The target was the bacterial small ribosomal subunit protein bS16.

Target sequence: MVKIRLRRMGSKFRPVYKIVAADARAPRDGKFIEALGHYNPNSKELVLNKELVEKWLSQGAKPTDTVANLLKKQK

Starting nanobody (VHH), numbered sequentially along the chain: EVQLVESGGGLVQPGGSLRLSCAASGFTFSSYAMSWVRQAPGKGLEWIGVIFSSGNTYYNPSLKSLVTISRDNSKNTLYLQMNSLRAEDTATYYCARSDIYSILGGGGGGDIWGQGTTVTVSS

Predicted structure:
């Protein structure tokens, strides 16, 4: 099962996240299938590749609650 | 002016089928993802699914077996086919012009909404 989730990047003190398609059994910060965008919680910058997100959604990938909640607040 | 107008609602018996339509005008329909959302009496909004500009679909998992979303870009029309209707499917059904933020966030809808069409499932 493929999830759309955050993968932590950067340092412990200045985390930046990739938004990724990954196997649900993979560790959060482990291997992923494809990068879909990134999120910086300090700057609030959120970038998504629309075409890749649509591809994975149409194939049955599901956003985690963390990703879903993040996107609700961006509006 | 951008408009969405739902139609096809009405009274249907349990076990029946119904196809809803959503006529779009005032924008380039073929370039947008389109969603269906419903609201049962006294309940919150429940997202049904989306059809992307590519024609690919993504559904609420709890409704996936009951509904099919399609579009006809030549007629600027979005469709919702519903089968095996039950009393709990009684609701007002809305179409909405969507974006990936609304879809990923699970809230459904989008920036432009229709007025809704009411479906009542009753014996």

Every structure and outcome here reflects how a prediction model saw the interface, and none was measured in a lab.

Round 1 tried D99M in the binder's CDR3, and the variant was predicted to bind worse than the starting design, which remained the parent. Asp99 had no steady contact with the target, and with methionine the complex could not be modelled confidently. The contacts did not explain the loss, though the aspartate may have helped shape the loop.

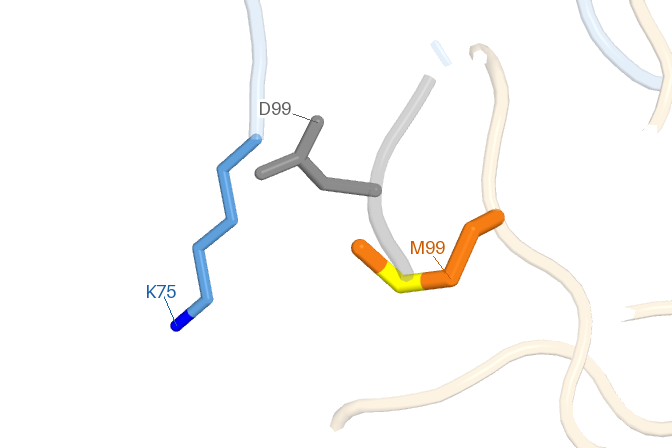
D99M near target Lys75, with the old side chain in gray, the new one in orange and target residues in blue. Throughout, dashed lines are the polar contacts of just the one model drawn; the text goes by what most predictions agree on, which may be fewer bonds.

In round 2, the CDR3 edit L104F was predicted to be deleterious. Leu104 had rested against a hydrophobic patch formed by the target's Val53, Leu57, Pro63 and Leu71, whereas the phenylalanine variant had no reliable placement. Phenylalanine is also hydrophobic, so the likely problem was fitting a larger, rigid ring into a space that suited leucine.

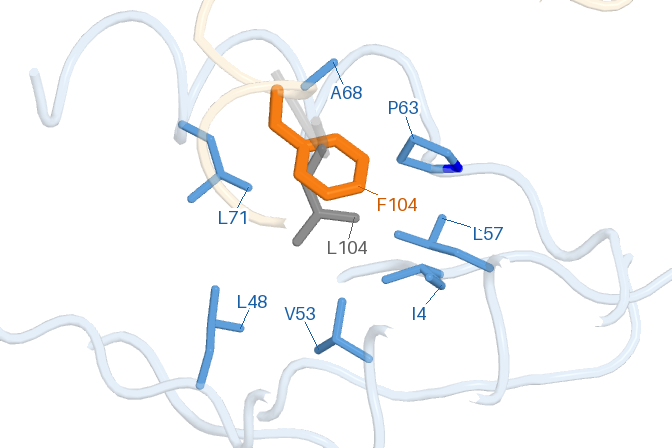
L104F laid onto the parent's pose, with target Ile4, Leu48, Val53, Leu57, Pro63, Ala68 and Leu71.

Round 3 combined Y101V, S102I and G105S, and the result was superior by the score. Tyr101 had lain against the target's Leu46, Leu48 and Leu71, while the smaller valine only grazed Leu48 and Leu71. Ile102, like the serine before it, just brushed target Lys75. Gly105 had been in faint contact with target Ala68, Leu71 and Lys72, and serine settled properly against the latter two. The binder's Leu104 also extended its packing to target Ile4 and Leu48.

Closer packing around binder positions 104 and 105 was a plausible source of the gain, but this round alone could not divide the credit. All three edits went into the new parent.

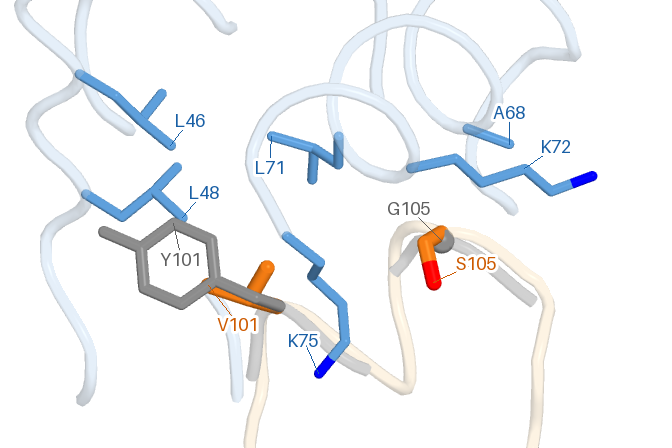
Y101V and G105S, with target Leu46, Leu48, Ala68, Leu71, Lys72 and Lys75.

Round 4 introduced I102P, and the predicted effect was strongly negative. Ile102 had only a marginal contact with target Lys75 to lose, yet the variant had no dependable binding pose. Proline restricts the backbone and removes its amide hydrogen, so it probably distorted the stretch of CDR3 that presented the neighboring side chains.

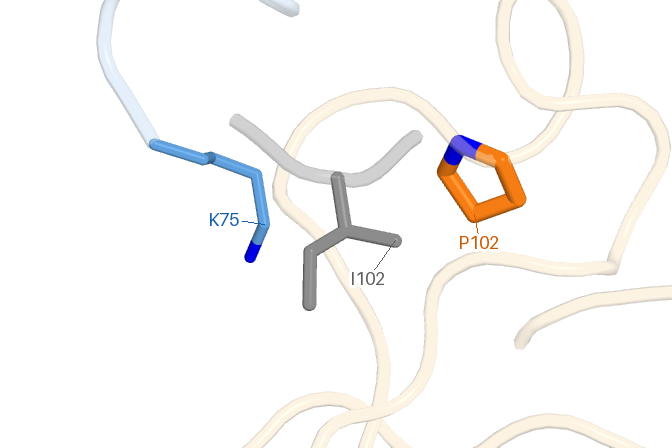
I102P overlaid on the parent's pose, with target Lys75.

Round 5 tested L104F on the current parent, giving what was expected to be a much weaker binder. Leu104 by then sat among the target's Ile4, Leu48, Val53, Leu57, Pro63 and Leu71, and phenylalanine again left the docking uncertain. Losses in both backgrounds suggested that this patch selected for shape as well as hydrophobicity.

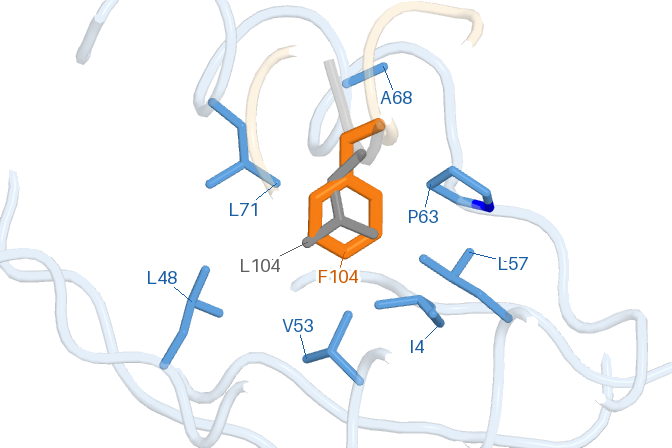
L104F among target Ile4, Leu48, Val53, Leu57, Pro63, Ala68 and Leu71.

In round 6, V101Y, L104Y and S105G together were far inferior by the score. No trustworthy complex emerged. Positions 101 and 105 had reverted to their starting residues, removing the serine that leaned on target Leu71 and Lys72, while Leu104 had given way to a ring with a polar hydroxyl. Tyrosine may have fitted the hydrophobic patch as poorly as phenylalanine, but its effect was not isolated.

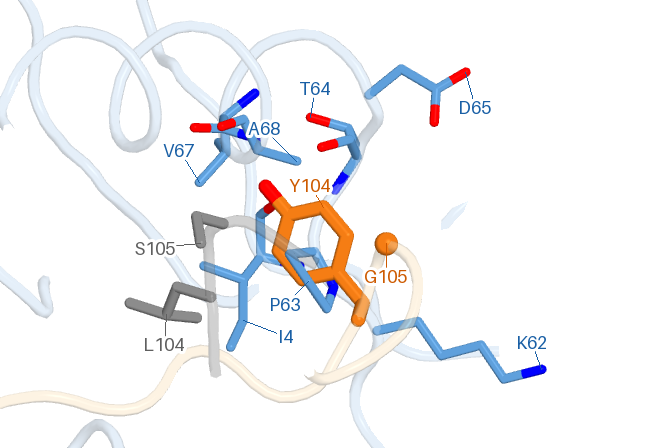
L104Y and S105G laid onto the parent's pose, with target Ile4, Lys62, Pro63, Thr64, Asp65, Val67 and Ala68.

Round 7 made the CDR2 edit Y58T, which was predicted to be beneficial. The binder's Tyr58 had packed against target Leu57, and threonine instead formed a hydrogen bond to that residue's backbone. Nearby, the binder's Phe52 gained contact with target Ser58, and the binder's Ser53 gained a hydrogen bond to target Glu54. A short side chain with its hydroxyl close to the main chain apparently let CDR2 sit more snugly along this helix. Thr58 was carried forward.

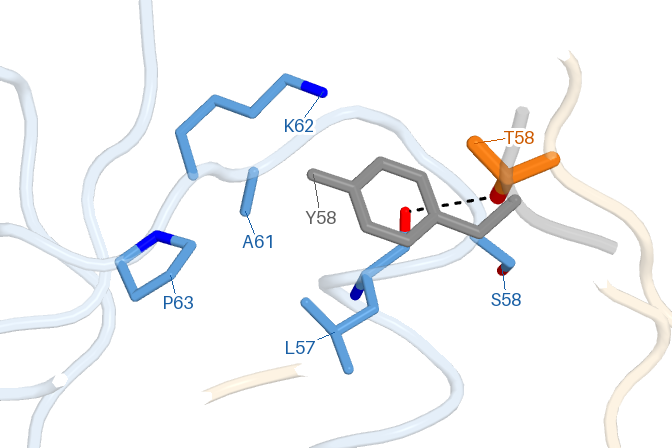
Y58T, with target Leu57, Ser58, Ala61, Lys62 and Pro63.

S53G, in round 8, was predicted to be neutral. The binder's Ser53 had been hydrogen-bonded to target Glu54, and glycine made no consistent contact. That bond therefore seemed to be worth little by itself, as is common for polar contacts that compete with water. The parent kept its serine.

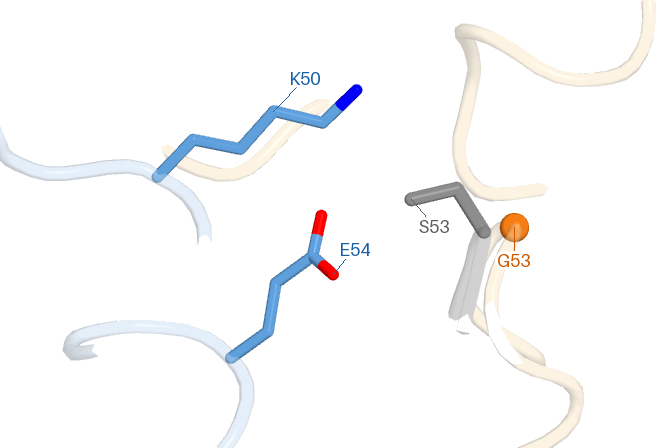
S53G, with target Lys50 and Glu54.

Round 9 paired F52Y with S105G, and the variant was predicted to bind much worse. The binder's Phe52 had lain across target Glu54, Leu57 and Ser58, and its Ser105 against target Leu71 and Lys72. The new pose was too uncertain to read contacts from. The added ring hydroxyl, the missing serine side chain or both could have been responsible.

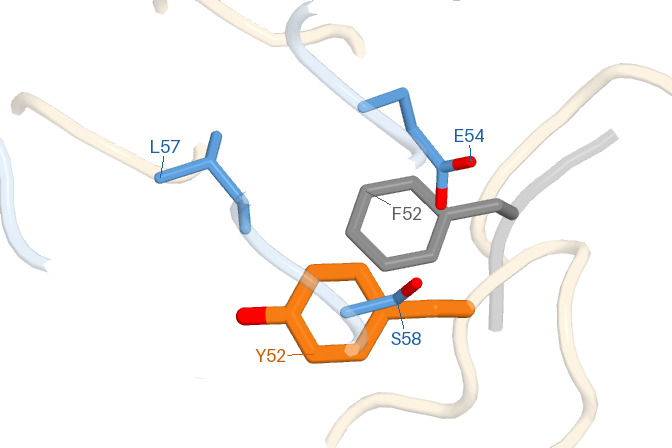
F52Y, with target Glu54, Leu57 and Ser58.

Round 10 brought S53H, T58M and V101L, with a negative predicted effect. His53 kept a hydrogen bond to target Glu54 and packed against Lys50, Glu51 and Glu54, while the binder's Leu101 made firm contact with target Leu71. However, Met58 merely rested on target Leu57, without threonine's bond to the backbone, and the binder's Leu104 lost target Leu48. The missing hydrogen bond was a reasonable suspect, although no edit could be singled out. Extra packing had not been enough to improve on the parent.

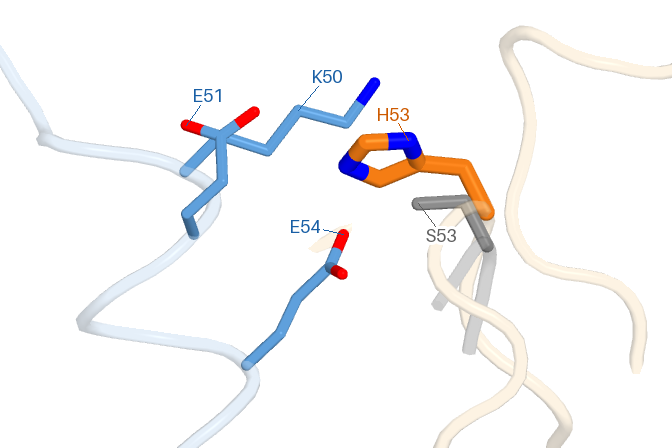
S53H, with target Lys50, Glu51 and Glu54.

In round 11, the combination of T58Y, S98Y and G106D was predicted to be strongly deleterious. The binder could not be placed with confidence. T58Y undid the favorable edit beside target Leu57, while the binder's Ser98 and Gly106 had no stable target contacts to lose. Added bulk or charge at those two positions might have disturbed CDR3 indirectly.

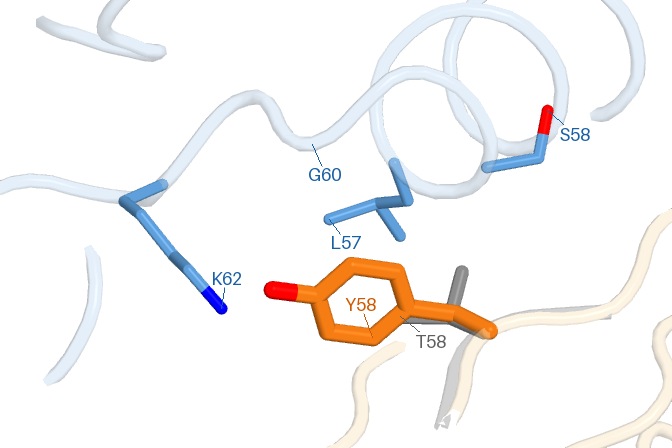
T58Y overlaid on the parent's pose, with target Leu57, Ser58, Gly60 and Lys62.

Round 12 tried F52V alone, and it was far inferior by the score. Phenylalanine had offered a broad, flat face to the target's Glu54, Leu57 and Ser58, and the valine variant found no convincing pose. Valine kept the hydrophobic character but was presumably too short to cover that turn of helix.

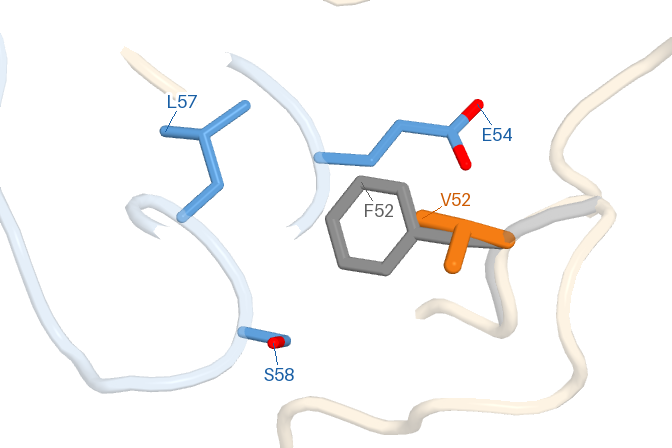
F52V laid onto the parent's pose, with target Glu54, Leu57 and Ser58.

Round 13 made S105G by itself, and this design was expected to be a far weaker binder. Without the serine against target Leu71 and Lys72, the modelled complex became unreliable. Glycine may have both left a gap and made the loop more flexible. This result supported a role for G105S in the gain of round 3, and showed that S105G could have sufficed for the losses in rounds 6 and 9.

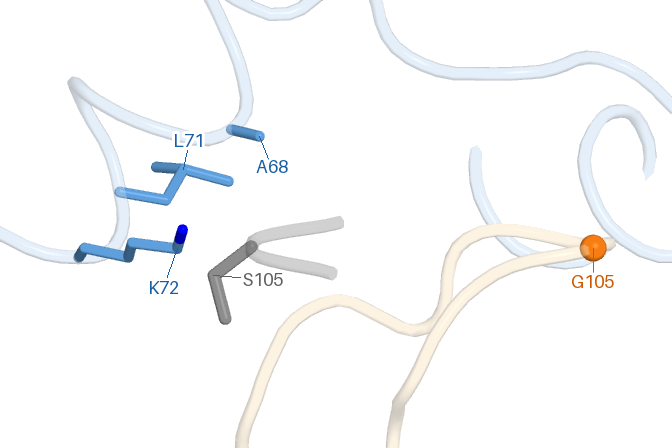
S105G overlaid on the parent's pose, with target Ala68, Leu71 and Lys72.

With I100N in round 14, the nanobody was predicted to bind worse. Ile100 had nestled against the target's Leu48, Lys50, Val53 and Glu54. The variant adopted a different pose, in which Asn100 touched target Glu45 and made a backbone-to-backbone hydrogen bond with target Leu46. A polar amide was probably a poor match for the original site, where even lysine and glutamate could offer nonpolar stems for packing.

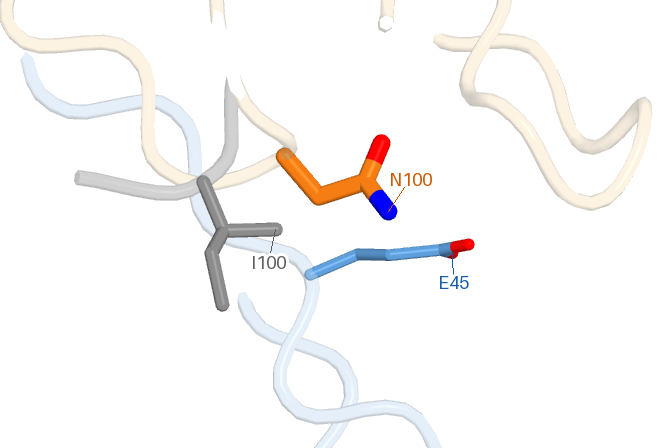
I100N with target Glu45, the parent binder laid onto the new pose.

Round 15 tested T58Q, and its predicted effect was large and negative. Like threonine, glutamine hydrogen-bonded to the backbone of target Leu57. The binder's Ser53 gained a backbone hydrogen bond to target Glu54, while its Ser31 lost one to target Lys50. This exchange did not readily explain so large a drop, though the longer side chain may have shifted how the loops sat.

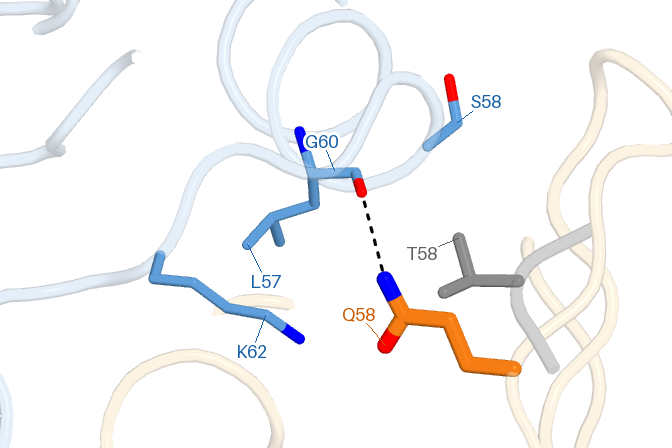
T58Q, with target Leu57, Ser58, Gly60 and Lys62.

In round 16, T58Y plus I102K was predicted to bind far worse. Tyr58 returned to packing against target Leu57 in place of the hydrogen bond. The other gains of round 7 went too, as binder Phe52 lost target Ser58 and binder Ser53 lost its bond to target Glu54. Lys102 did not keep isoleucine's light contact with target Lys75. Repulsion between the lysines may have added to the cost, but I102K was not tested alone.

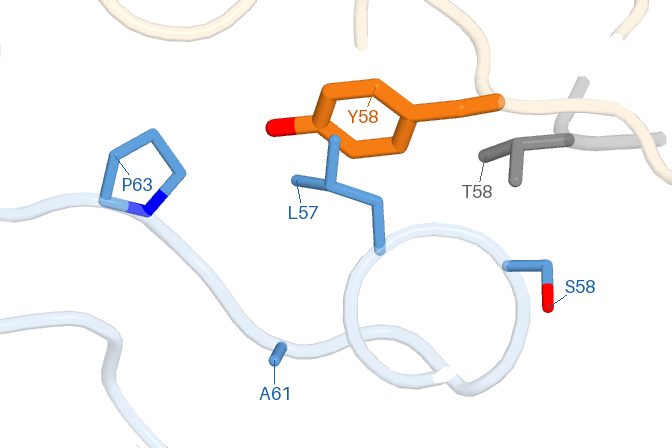
T58Y, with target Leu57, Ser58, Ala61 and Pro63.

Round 17 combined S31E in CDR1 with S53T in CDR2, and the predicted effect was positive. Glu31 retained serine's backbone hydrogen bond to target Lys50. Thr53 kept the hydrogen bond to target Glu54 and added both a backbone hydrogen bond and packing with that residue. Threonine's extra methyl group may have improved the fit, and glutamate may have suited the nearby positive charge, although no salt bridge was seen. Their contributions were not separated, and both entered the parent.

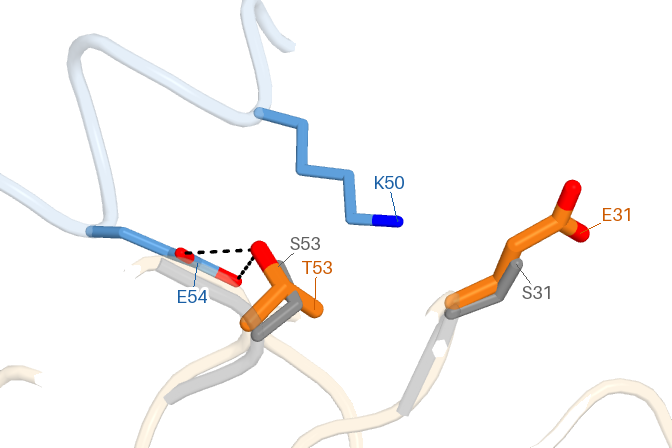
S53T and S31E, with target Lys50 and Glu54.

Round 18 made V101Y, yielding what was expected to be a stronger binder. Where valine had only skimmed the target's Leu48 and Leu71, tyrosine packed against both, probably because its ring had the reach to cover them. The binder's Leu104 lost its contact with target Leu48, evidently an affordable trade. This hinted that Y101V had been a passenger in round 3, though the background had since changed. Tyr101 was kept.

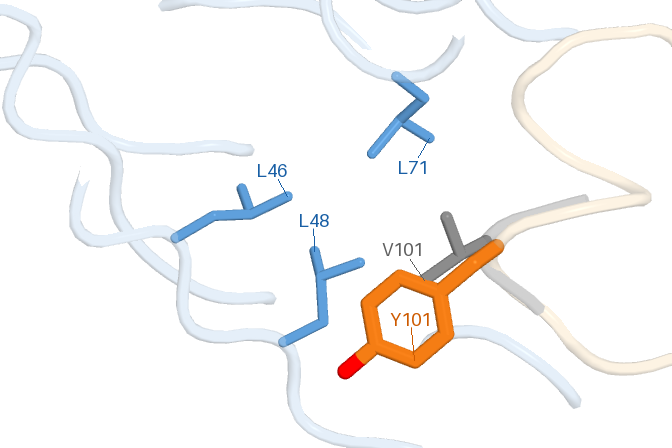
V101Y, with target Leu46, Leu48 and Leu71.

In round 19, S105F was predicted to be highly deleterious. Serine had fitted against target Leu71 and Lys72, and phenylalanine left no well-defined binding mode. Taken with the glycine result, this suggested room for a small side chain against that helix, but not for a bulky ring.

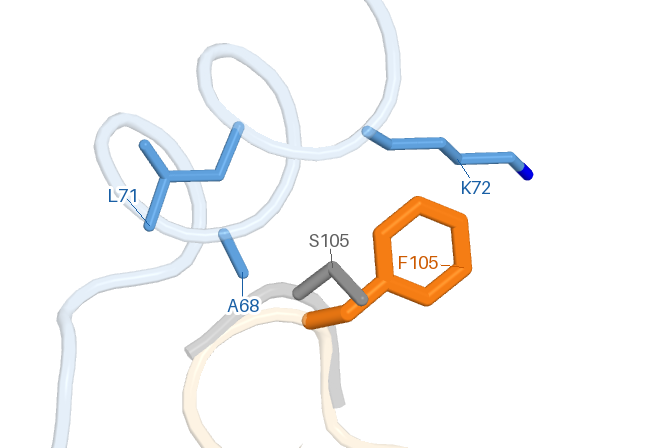
S105F, with target Ala68, Leu71 and Lys72.

The best design overall was the one from round 18, which differed from the start by S31E, S53T, Y58T, S102I and G105S. It was predicted to bind far better than the starting nanobody, and its interface was modelled with confidence.

Final sequence: EVQLVESGGGLVQPGGSLRLSCAASGFTFSEYAMSWVRQAPGKGLEWIGVIFTSGNTTYNPSLKSLVTISRDNSKNTLYLQMNSLRAEDTATYYCARSDIYIILSGGGGGDIWGQGTTVTVSS

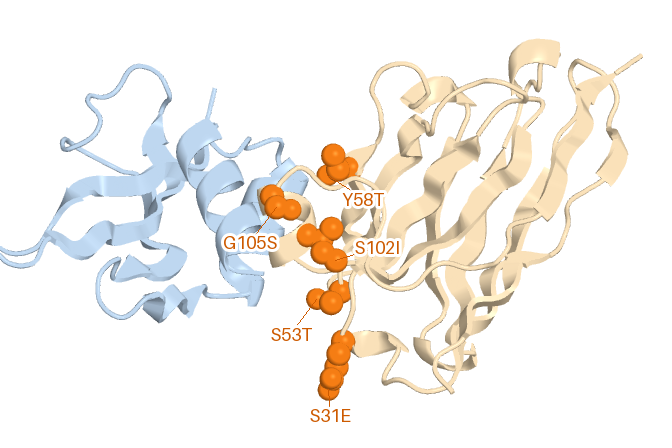
The whole final complex, with the target in pale blue, the binder in pale orange and side chains that differ from the start as orange spheres.

Overall, the predictions favored a CDR3 that covered the target's hydrophobic surface around Leu48, Val53, Leu57 and Leu71 with closely fitted side chains. On the binder, that meant nonpolar isoleucine at 100, aromatic tyrosine at 101, leucine at 104 and a small serine at 105. Binder Ile103 and Asn56 also lay against target Leu57 and Ser58, respectively, but were never varied.

Along the target helix from Lys50 to Ser58, the predictions favored a binder with a phenylalanine ring at 52 and a short hydrogen-bonding threonine at 58. Glu31 and Thr53 helped as a pair, facing target Lys50 and Glu54. The binder changes to avoid, by the same predictions, were an aromatic ring at 104, glycine or bulk at 105, a small side chain at 52, long or large side chains at 58 and a polar amide at 100. Methionine at 99 and proline at 102 were also disfavored, even though those positions had made little or no contact with the target.